Changes to a minibinder against a Rhodothermales nucleotidyl transferase domain

Target, a polymerase nucleotidyl transferase domain-containing protein from Rhodothermales: MNVYALKIIVVCSLMPTSSPFSTPVRRALSDAESALGEIYGDRLKKLIVYGSQARGEARPDSDVDLMIVLGGRVYPDEEAQRTSQLVIRLASEYGVALSPLHLSEENFERDRPLPRAARREGVVL

Starting binder, 86 residues: MSEEEKKELEELKEEVQEVLSKFFNNLSEYRQGKEASPFSSEEALELFKKLYKKYLDEGGEYSPRIIQILKAGWREILRMLKIYSQ

Here is the predicted structure of the unmutated complex.
């Protein structure tokens, strides 16, 4: 085994090769995943990054569009209330403007432009 | 970041959260039939204009964090207005 070949393999395995996200966005999304799991428990079905971040077209100041797919009924005002502290905290800690979109599983499965785009090109967390 | 900047960010977070809470509570009461009308887009804008004036007009130096907090809060309001004004 060549020592140089082994070093190259280790370096390649440590580099992110498929993530479209900047370091602050990646850290914010990891935090968000944990926090949303605590907020929602078993009600949380999917987390999908969509929009410019998912397409690799984000600028440094771009929002992070996050689809939050939930079991049961979804009233956008109530769900926004549940997640607003997290949104503000992530902006403060990471400089990341998370833009959540809460959907029921039923609405996520409908043949509408936004759920369709999220299923096609979204980054499932 | 100076201690003064940290204190300013904490105050901003609290004020943005207060505005969001008032706005979301009003929308919830409107949806439930307990309130005759939701905040108008003008009313929501006026609440945020006060925050922008307080935090962006006071020092001349703007933390990127201040901008991102204000942006995050305003986008929450805009998304809800689009949902409930349709």
């Amino acid at each position: 085994m060549n020592v140089y070949a082994l070093k190259i393999i280790v370096v390649c395995s440590l580099m992110p090769t498929s993530s479209p996200f900047s370091t602050p966005v990646r850290r914010a999304l990891s935090d968000a995943e944990s926090a949303l799991g605590e907020i929602y428990g078993d009600r949380l079905k999917k987390l999908i990054v969509y929009g410019s971040q998912a397409r690799g077209e984000a600028r440094p100041d771009s929002d992070v569009d996050l689809m939050i797919v939930l079991g049961g009924r979804v009233y956008p005002d109530e769900e926004a209330q549940r997640t607003s502290q997290l949104v503000i905290r992530l902006a403060s800690e990471y400089g990341v403007a998370l833009s959540p979109l809460h959907l029921s599983e039923e609405n996520f499965e409908r043949d509408r432009p936004l759920p369709r785009a999220a299923r096609r090109e979204g980054v499932v967390l | 970041m100076s201690e003064e900047e940290k204190k300013e960010l904490e105050e901003l977070k609290e004020e943005v959260q207060e505005v969001l809470s008032k706005f979301f509570n009003n929308l919830s009461e409107y949806r439930q039939g307990k309130e005759a009308s939701p905040f108008s887009s003008e009313e929501a804008l006026e609440l945020f204009k006060k925050l922008y004036k307080k935090y962006l007009d006071e020092g001349g130096e703007y933390s990127p964090r201040i901008i991102q907090i204000l942006k995050a809060g305003w986008r929450e309001i805009l998304r809800m207005l689009k949902i409930y004004s349709q």

The site centered on a target helix running from Pro76 to Glu93, acidic at its start and more nonpolar around Val87, Ile88 and Ala91. Beside it lay a loop ending in Ala97, a strand from Leu98 to Pro100, and an acidic loop carrying Asp61 and Asp63. The binder met this surface with its first and third helices.

All structures and outcomes here came from computational prediction, and real binding may differ. Each round changed the reference, meaning the best binder so far, and was compared with it.

Round 1 changed Arg65 to Leu. In the binder's third helix, Arg65 had rested against target Ser92 and Gly95 and hydrogen bonded to the Ser92 backbone. In simulations of the complex, the variant was predicted to bind much less favorably than the reference. Leucine only grazed that area and could not donate a side-chain hydrogen bond, which the end of the target helix probably rewards.

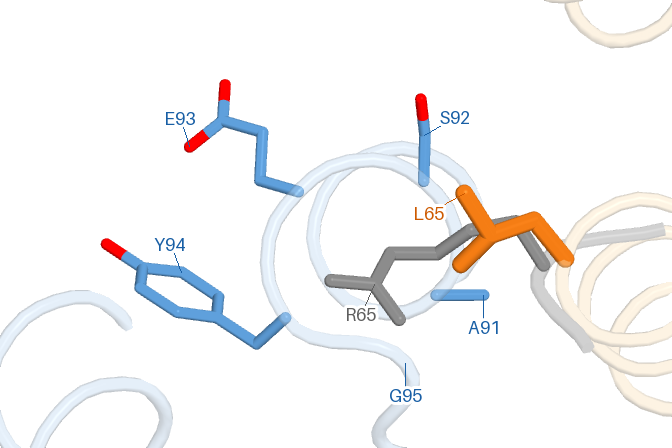
Arg65 to Leu near target Ala91, Ser92 and Gly95, with the old side chain gray, the new one orange and target residues blue. Only one of the repeated predictions is pictured each time, with dashes for its possible hydrogen bonds; the discussion ignores those that don't recur across predictions.

Round 2 changed Ser28 to Ala and Arg31 to His, both in the first helix. Ser28 had brushed target Asp77 and Glu78, while Arg31 formed salt bridges with them and leaned on Tyr75. The pair was expected to weaken binding greatly. Ala28 only skimmed target Gln81, and His31 kept no stable contact. The lost charge pairing was a likely cause, though this round could not separate the changes.

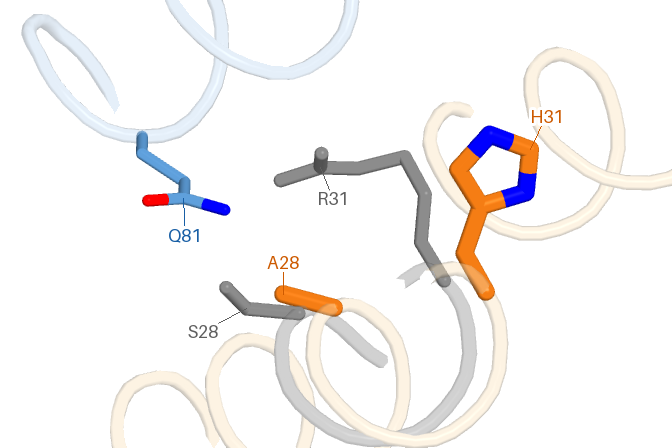
Ser28 to Ala and Arg31 to His near target Gln81, with the old binder laid onto the new pose.

Round 3 changed Ile69 to Glu, at a third-helix position that had packed against target Ser92. With glutamate introduced, the design became a far weaker binder in the predictions. No reliable pose emerged, perhaps because a charge was poorly tolerated so near the target's nonpolar patch.

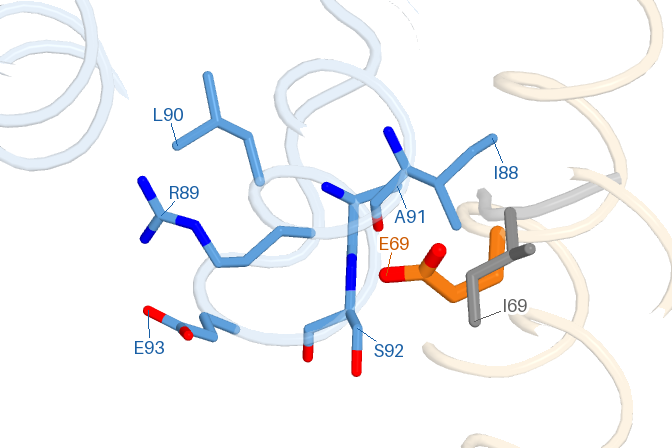
Ile69 to Glu near target Ile88, Ala91 and Ser92, with the variant laid onto the earlier pose.

Round 4 changed Lys71 to Val. This third-helix lysine had only just reached target Asp61. The variant's computed binding was less favorable than that of the reference. Valine made no lasting contact, and the binder may have lost a loose attraction to the acidic loop.

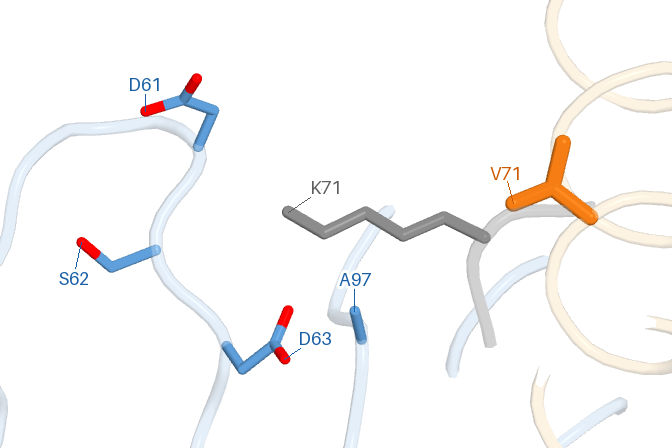
Lys71 to Val near target Asp61 and Asp63.

Round 5 changed Phe24 to Gln and Arg31 to Lys. Phe24, in the first helix, had lain against target Ala80 and Gln81, and Arg31 had paired with Asp77 and Glu78. Together the changes were predicted to weaken binding sharply. Lys31 kept the salt bridges but lost target Tyr75, while Gln24 touched only Gln81. Losing nonpolar cover over target Ala80 may have mattered, but neither change was tested alone.

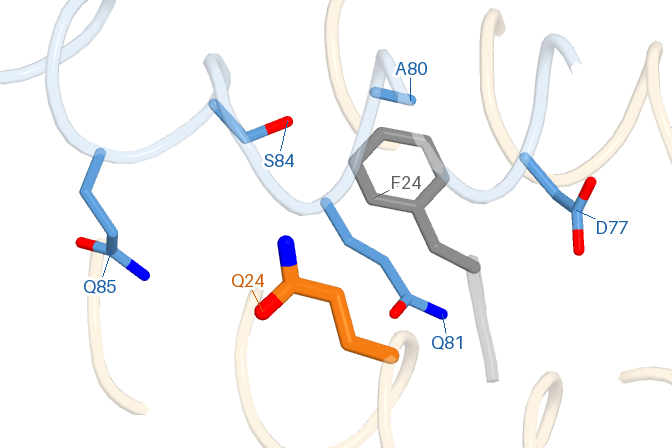
Phe24 to Gln near target Ala80, Gln81 and Ser84.

Round 6 changed Arg31 to Asn, replacing the partner of target Tyr75, Asp77 and Glu78. The design became a weaker binder in the model. Asparagine hydrogen bonded to target Asp77, but a short, neutral side chain apparently could not make up for the salt bridges.

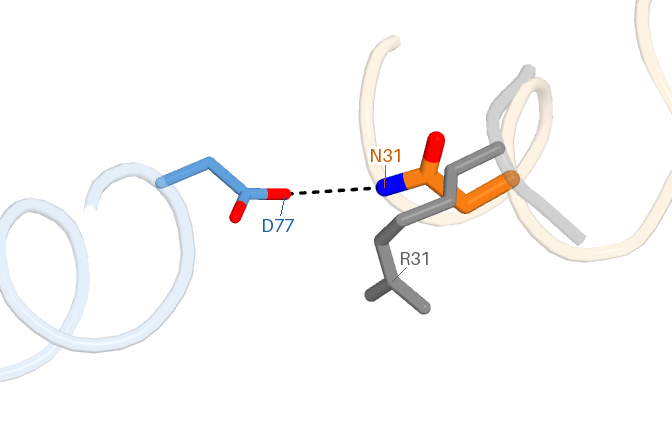
Arg31 to Asn near target Asp77, with the old binder laid onto the new pose.

Round 7 changed Arg31 to His by itself, at the same acidic patch. This variant was predicted to bind less favorably than the reference. Histidine, shorter and mostly uncharged, scarcely reached target Asp77. The loss was smaller than in round 2, suggesting that Ser28 to Ala had added to that result.

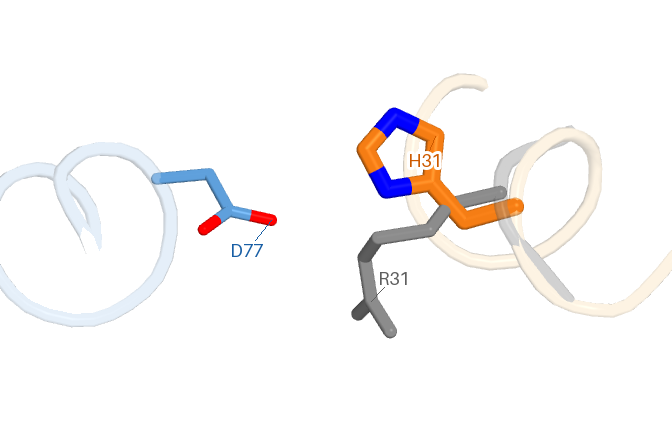
Arg31 to His near target Asp77, with the old binder laid onto the new pose.

Round 8 changed Lys13 to Met and Phe24 to Leu. These first-helix residues had packed against target Ile88 and Ser92, and against Ala80 and Gln81, respectively. The pair was expected to leave binding about as it was, and was not kept. Both replacements retained those partners, and Leu24 added a hydrogen bond with Gln81 involving the backbone. Hydrocarbon bulk seemed sufficient at both places.

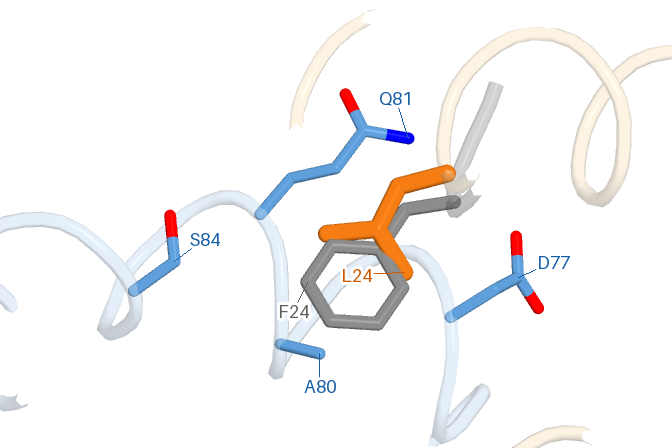
Phe24 to Leu near target Ala80 and Gln81.

Round 9 changed Ala72 to Asp. This small third-helix residue had lightly touched target Val87, Ile88 and Ala91. With aspartate in place, the design was predicted to be a much weaker binder. The model could not place it confidently, plausibly because a carboxylate would be shut away from water among nonpolar side chains.

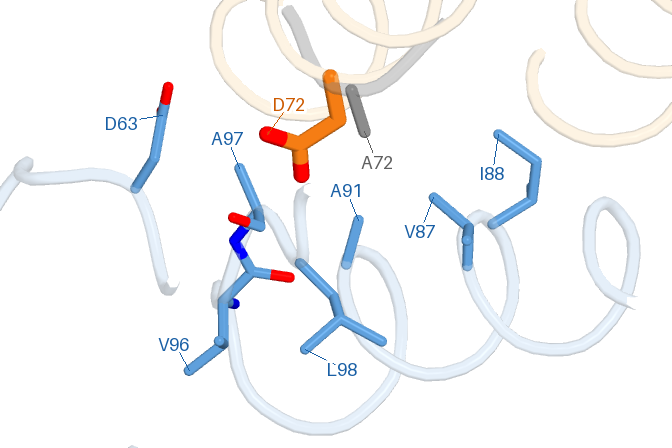
Ala72 to Asp near target Val87, Ile88 and Ala91, with the variant laid onto the earlier pose.

Round 10 changed Gly73 to Phe, at a third-helix position in faint contact with target Ile88. The variant's modelled binding was far less favorable than that of the reference. The ring added no real packing, and binder Arg31 lost target Tyr75 and Glu78. Its bulk may have shifted the helices, although the local contacts did not explain the result.

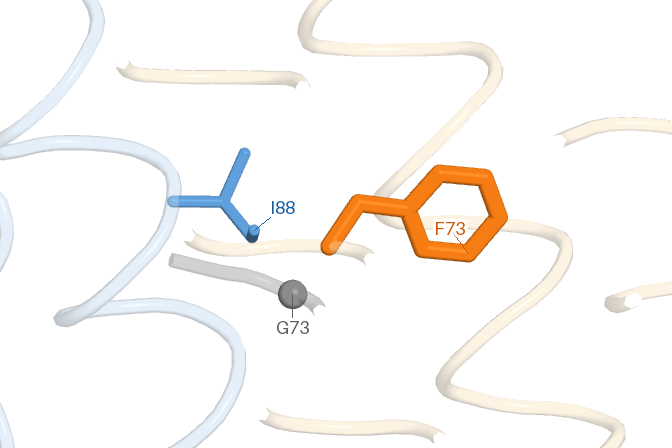
Gly73 to Phe near target Ile88.

Round 11 changed Pro64 to Phe. This third-helix proline had made no consistent contact with the target. The change was expected to improve binding, and the variant became the reference. The ring settled against target Asp61 and Gly95, probably extending the interface across loops that proline had been too short to reach.

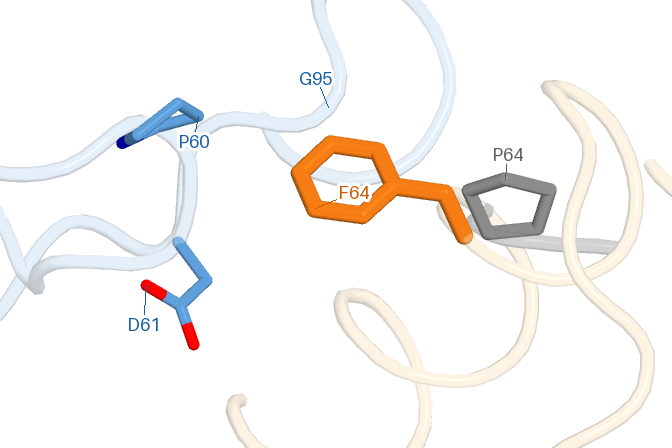
Pro64 to Phe near target Pro60, Asp61 and Gly95.

Round 12 changed Phe24 to Leu alone. In the new reference, Phe24 had covered target Ala80, Gln81 and Ser84. The design became neither a tighter nor a weaker binder in the predictions, so Phe24 stayed. Leucine held Ala80 and Gln81 while binder Leu20 picked up Ser84, suggesting that an aromatic ring was not essential.

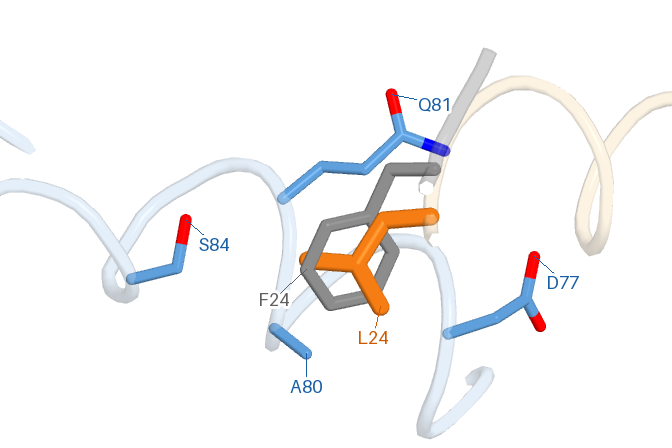
Phe24 to Leu near target Ala80, Gln81 and Ser84.

Round 13 changed Gln68 to Pro and Tyr84 to Lys, both in the third helix. Gln68 had packed on target Gly95 and hydrogen bonded to its backbone, and Tyr84 had both touched and hydrogen bonded to target Asp77. From simulations of the complex, the variant was expected to bind much less favorably than the reference. Its pose was uncertain. Proline may have distorted the helix, and lysine may have replaced the ring poorly, but their shares were unknown.

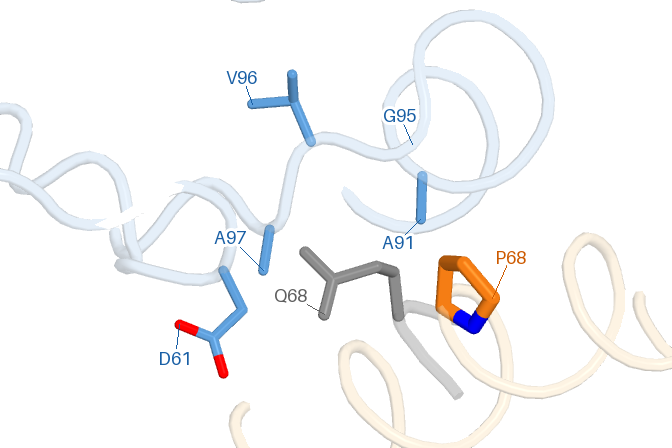
Gln68 to Pro near target Gly95, Val96 and Ala97.

Round 14 changed Gln68 to Lys, again at the residue hydrogen bonded to the target's Gly95 backbone. This was predicted to weaken binding greatly. Lysine still lay against Gly95 but lost the hydrogen bond, so the glutamine amide probably offered a fit that length alone could not.

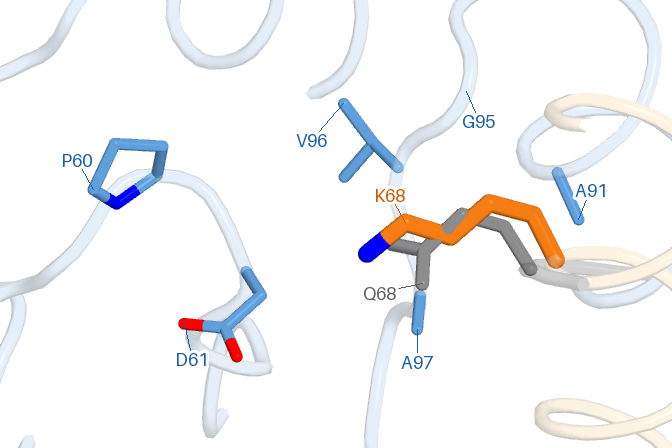
Gln68 to Lys near target Asp61 and Gly95.

Round 15 changed Asn25 to Glu and Ile69 to Met. Asn25, in the first helix, had grazed target Gln81, and Ile69 had by then packed against Ala91 and Ser92. With both introduced, the design became a tighter binder in the model and took over as the reference. Glu25 remained marginal, whereas Met69 also reached target Ile88, and binder Ala72 gained contact with target Ala97. Fuller nonpolar packing was a plausible reason, though neither change was isolated.

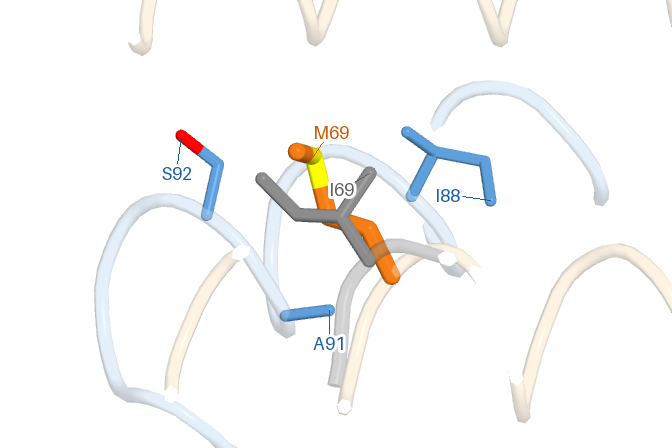
Ile69 to Met near target Ile88, Ala91 and Ser92.

Round 16 changed Ser63 to Glu and Gln68 to Lys. In the third helix, Ser63 had no steady target partner, while Gln68 still held the Gly95 backbone. The variant was predicted to bind far less favorably than the reference. No trustworthy pose was found. Lys68 had already been costly alone, so any effect of glutamate near the target's acidic loop remained unclear.

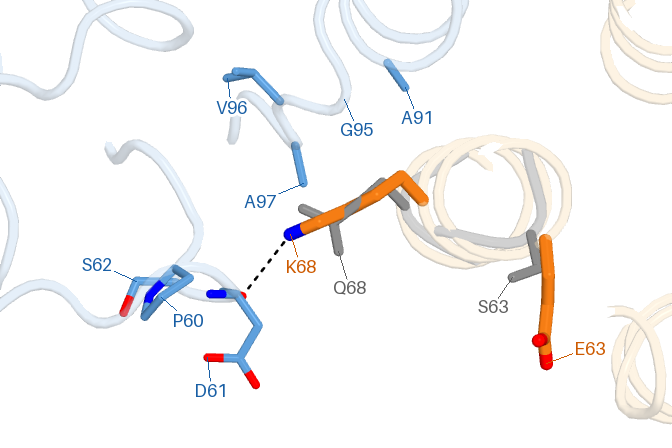
Ser63 to Glu and Gln68 to Lys near target Asp61 and Gly95.

The best design came from round 15 and carried Asn25 to Glu, Pro64 to Phe and Ile69 to Met. It was predicted to bind far better than the start, with a confidently modelled interface.

Final binder: MSEEEKKELEELKEEVQEVLSKFFENLSEYRQGKEASPFSSEEALELFKKLYKKYLDEGGEYSFRIIQMLKAGWREILRMLKIYSQ

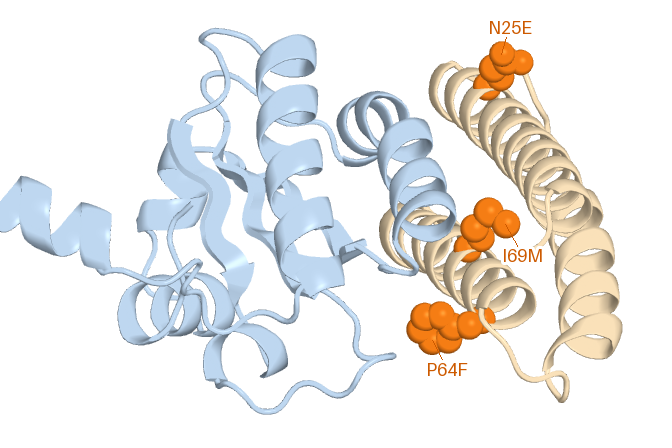
The whole final complex, with the target pale blue, the binder pale orange and side chains that differ from the start as orange spheres.

Overall, the predictions favored a nonpolar center with polar anchors around it. Facing target Val87, Ile88 and Ala91, they favored a nonpolar residue at binder position 69, methionine in the best design, with small residues at 72 and 73. Phenylalanine at 64 usefully reached target Asp61 and Gly95, and either phenylalanine or leucine at 24 covered Ala80. Among the binder's polar residues, the model preferred Arg31 against target Asp77 and Glu78, Arg65 and Gln68 against the backbone from Ser92 to Gly95, and Lys71 near the acidic loop. Binder Arg75, Arg79 and Tyr84 also held target Asp63, the strand and Asp77, respectively, but none was tested alone. The predictions argued against acids at 69 or 72, a bulky ring at 73, lysine at 68, and shorter, neutral replacements at 31, 65 or 71.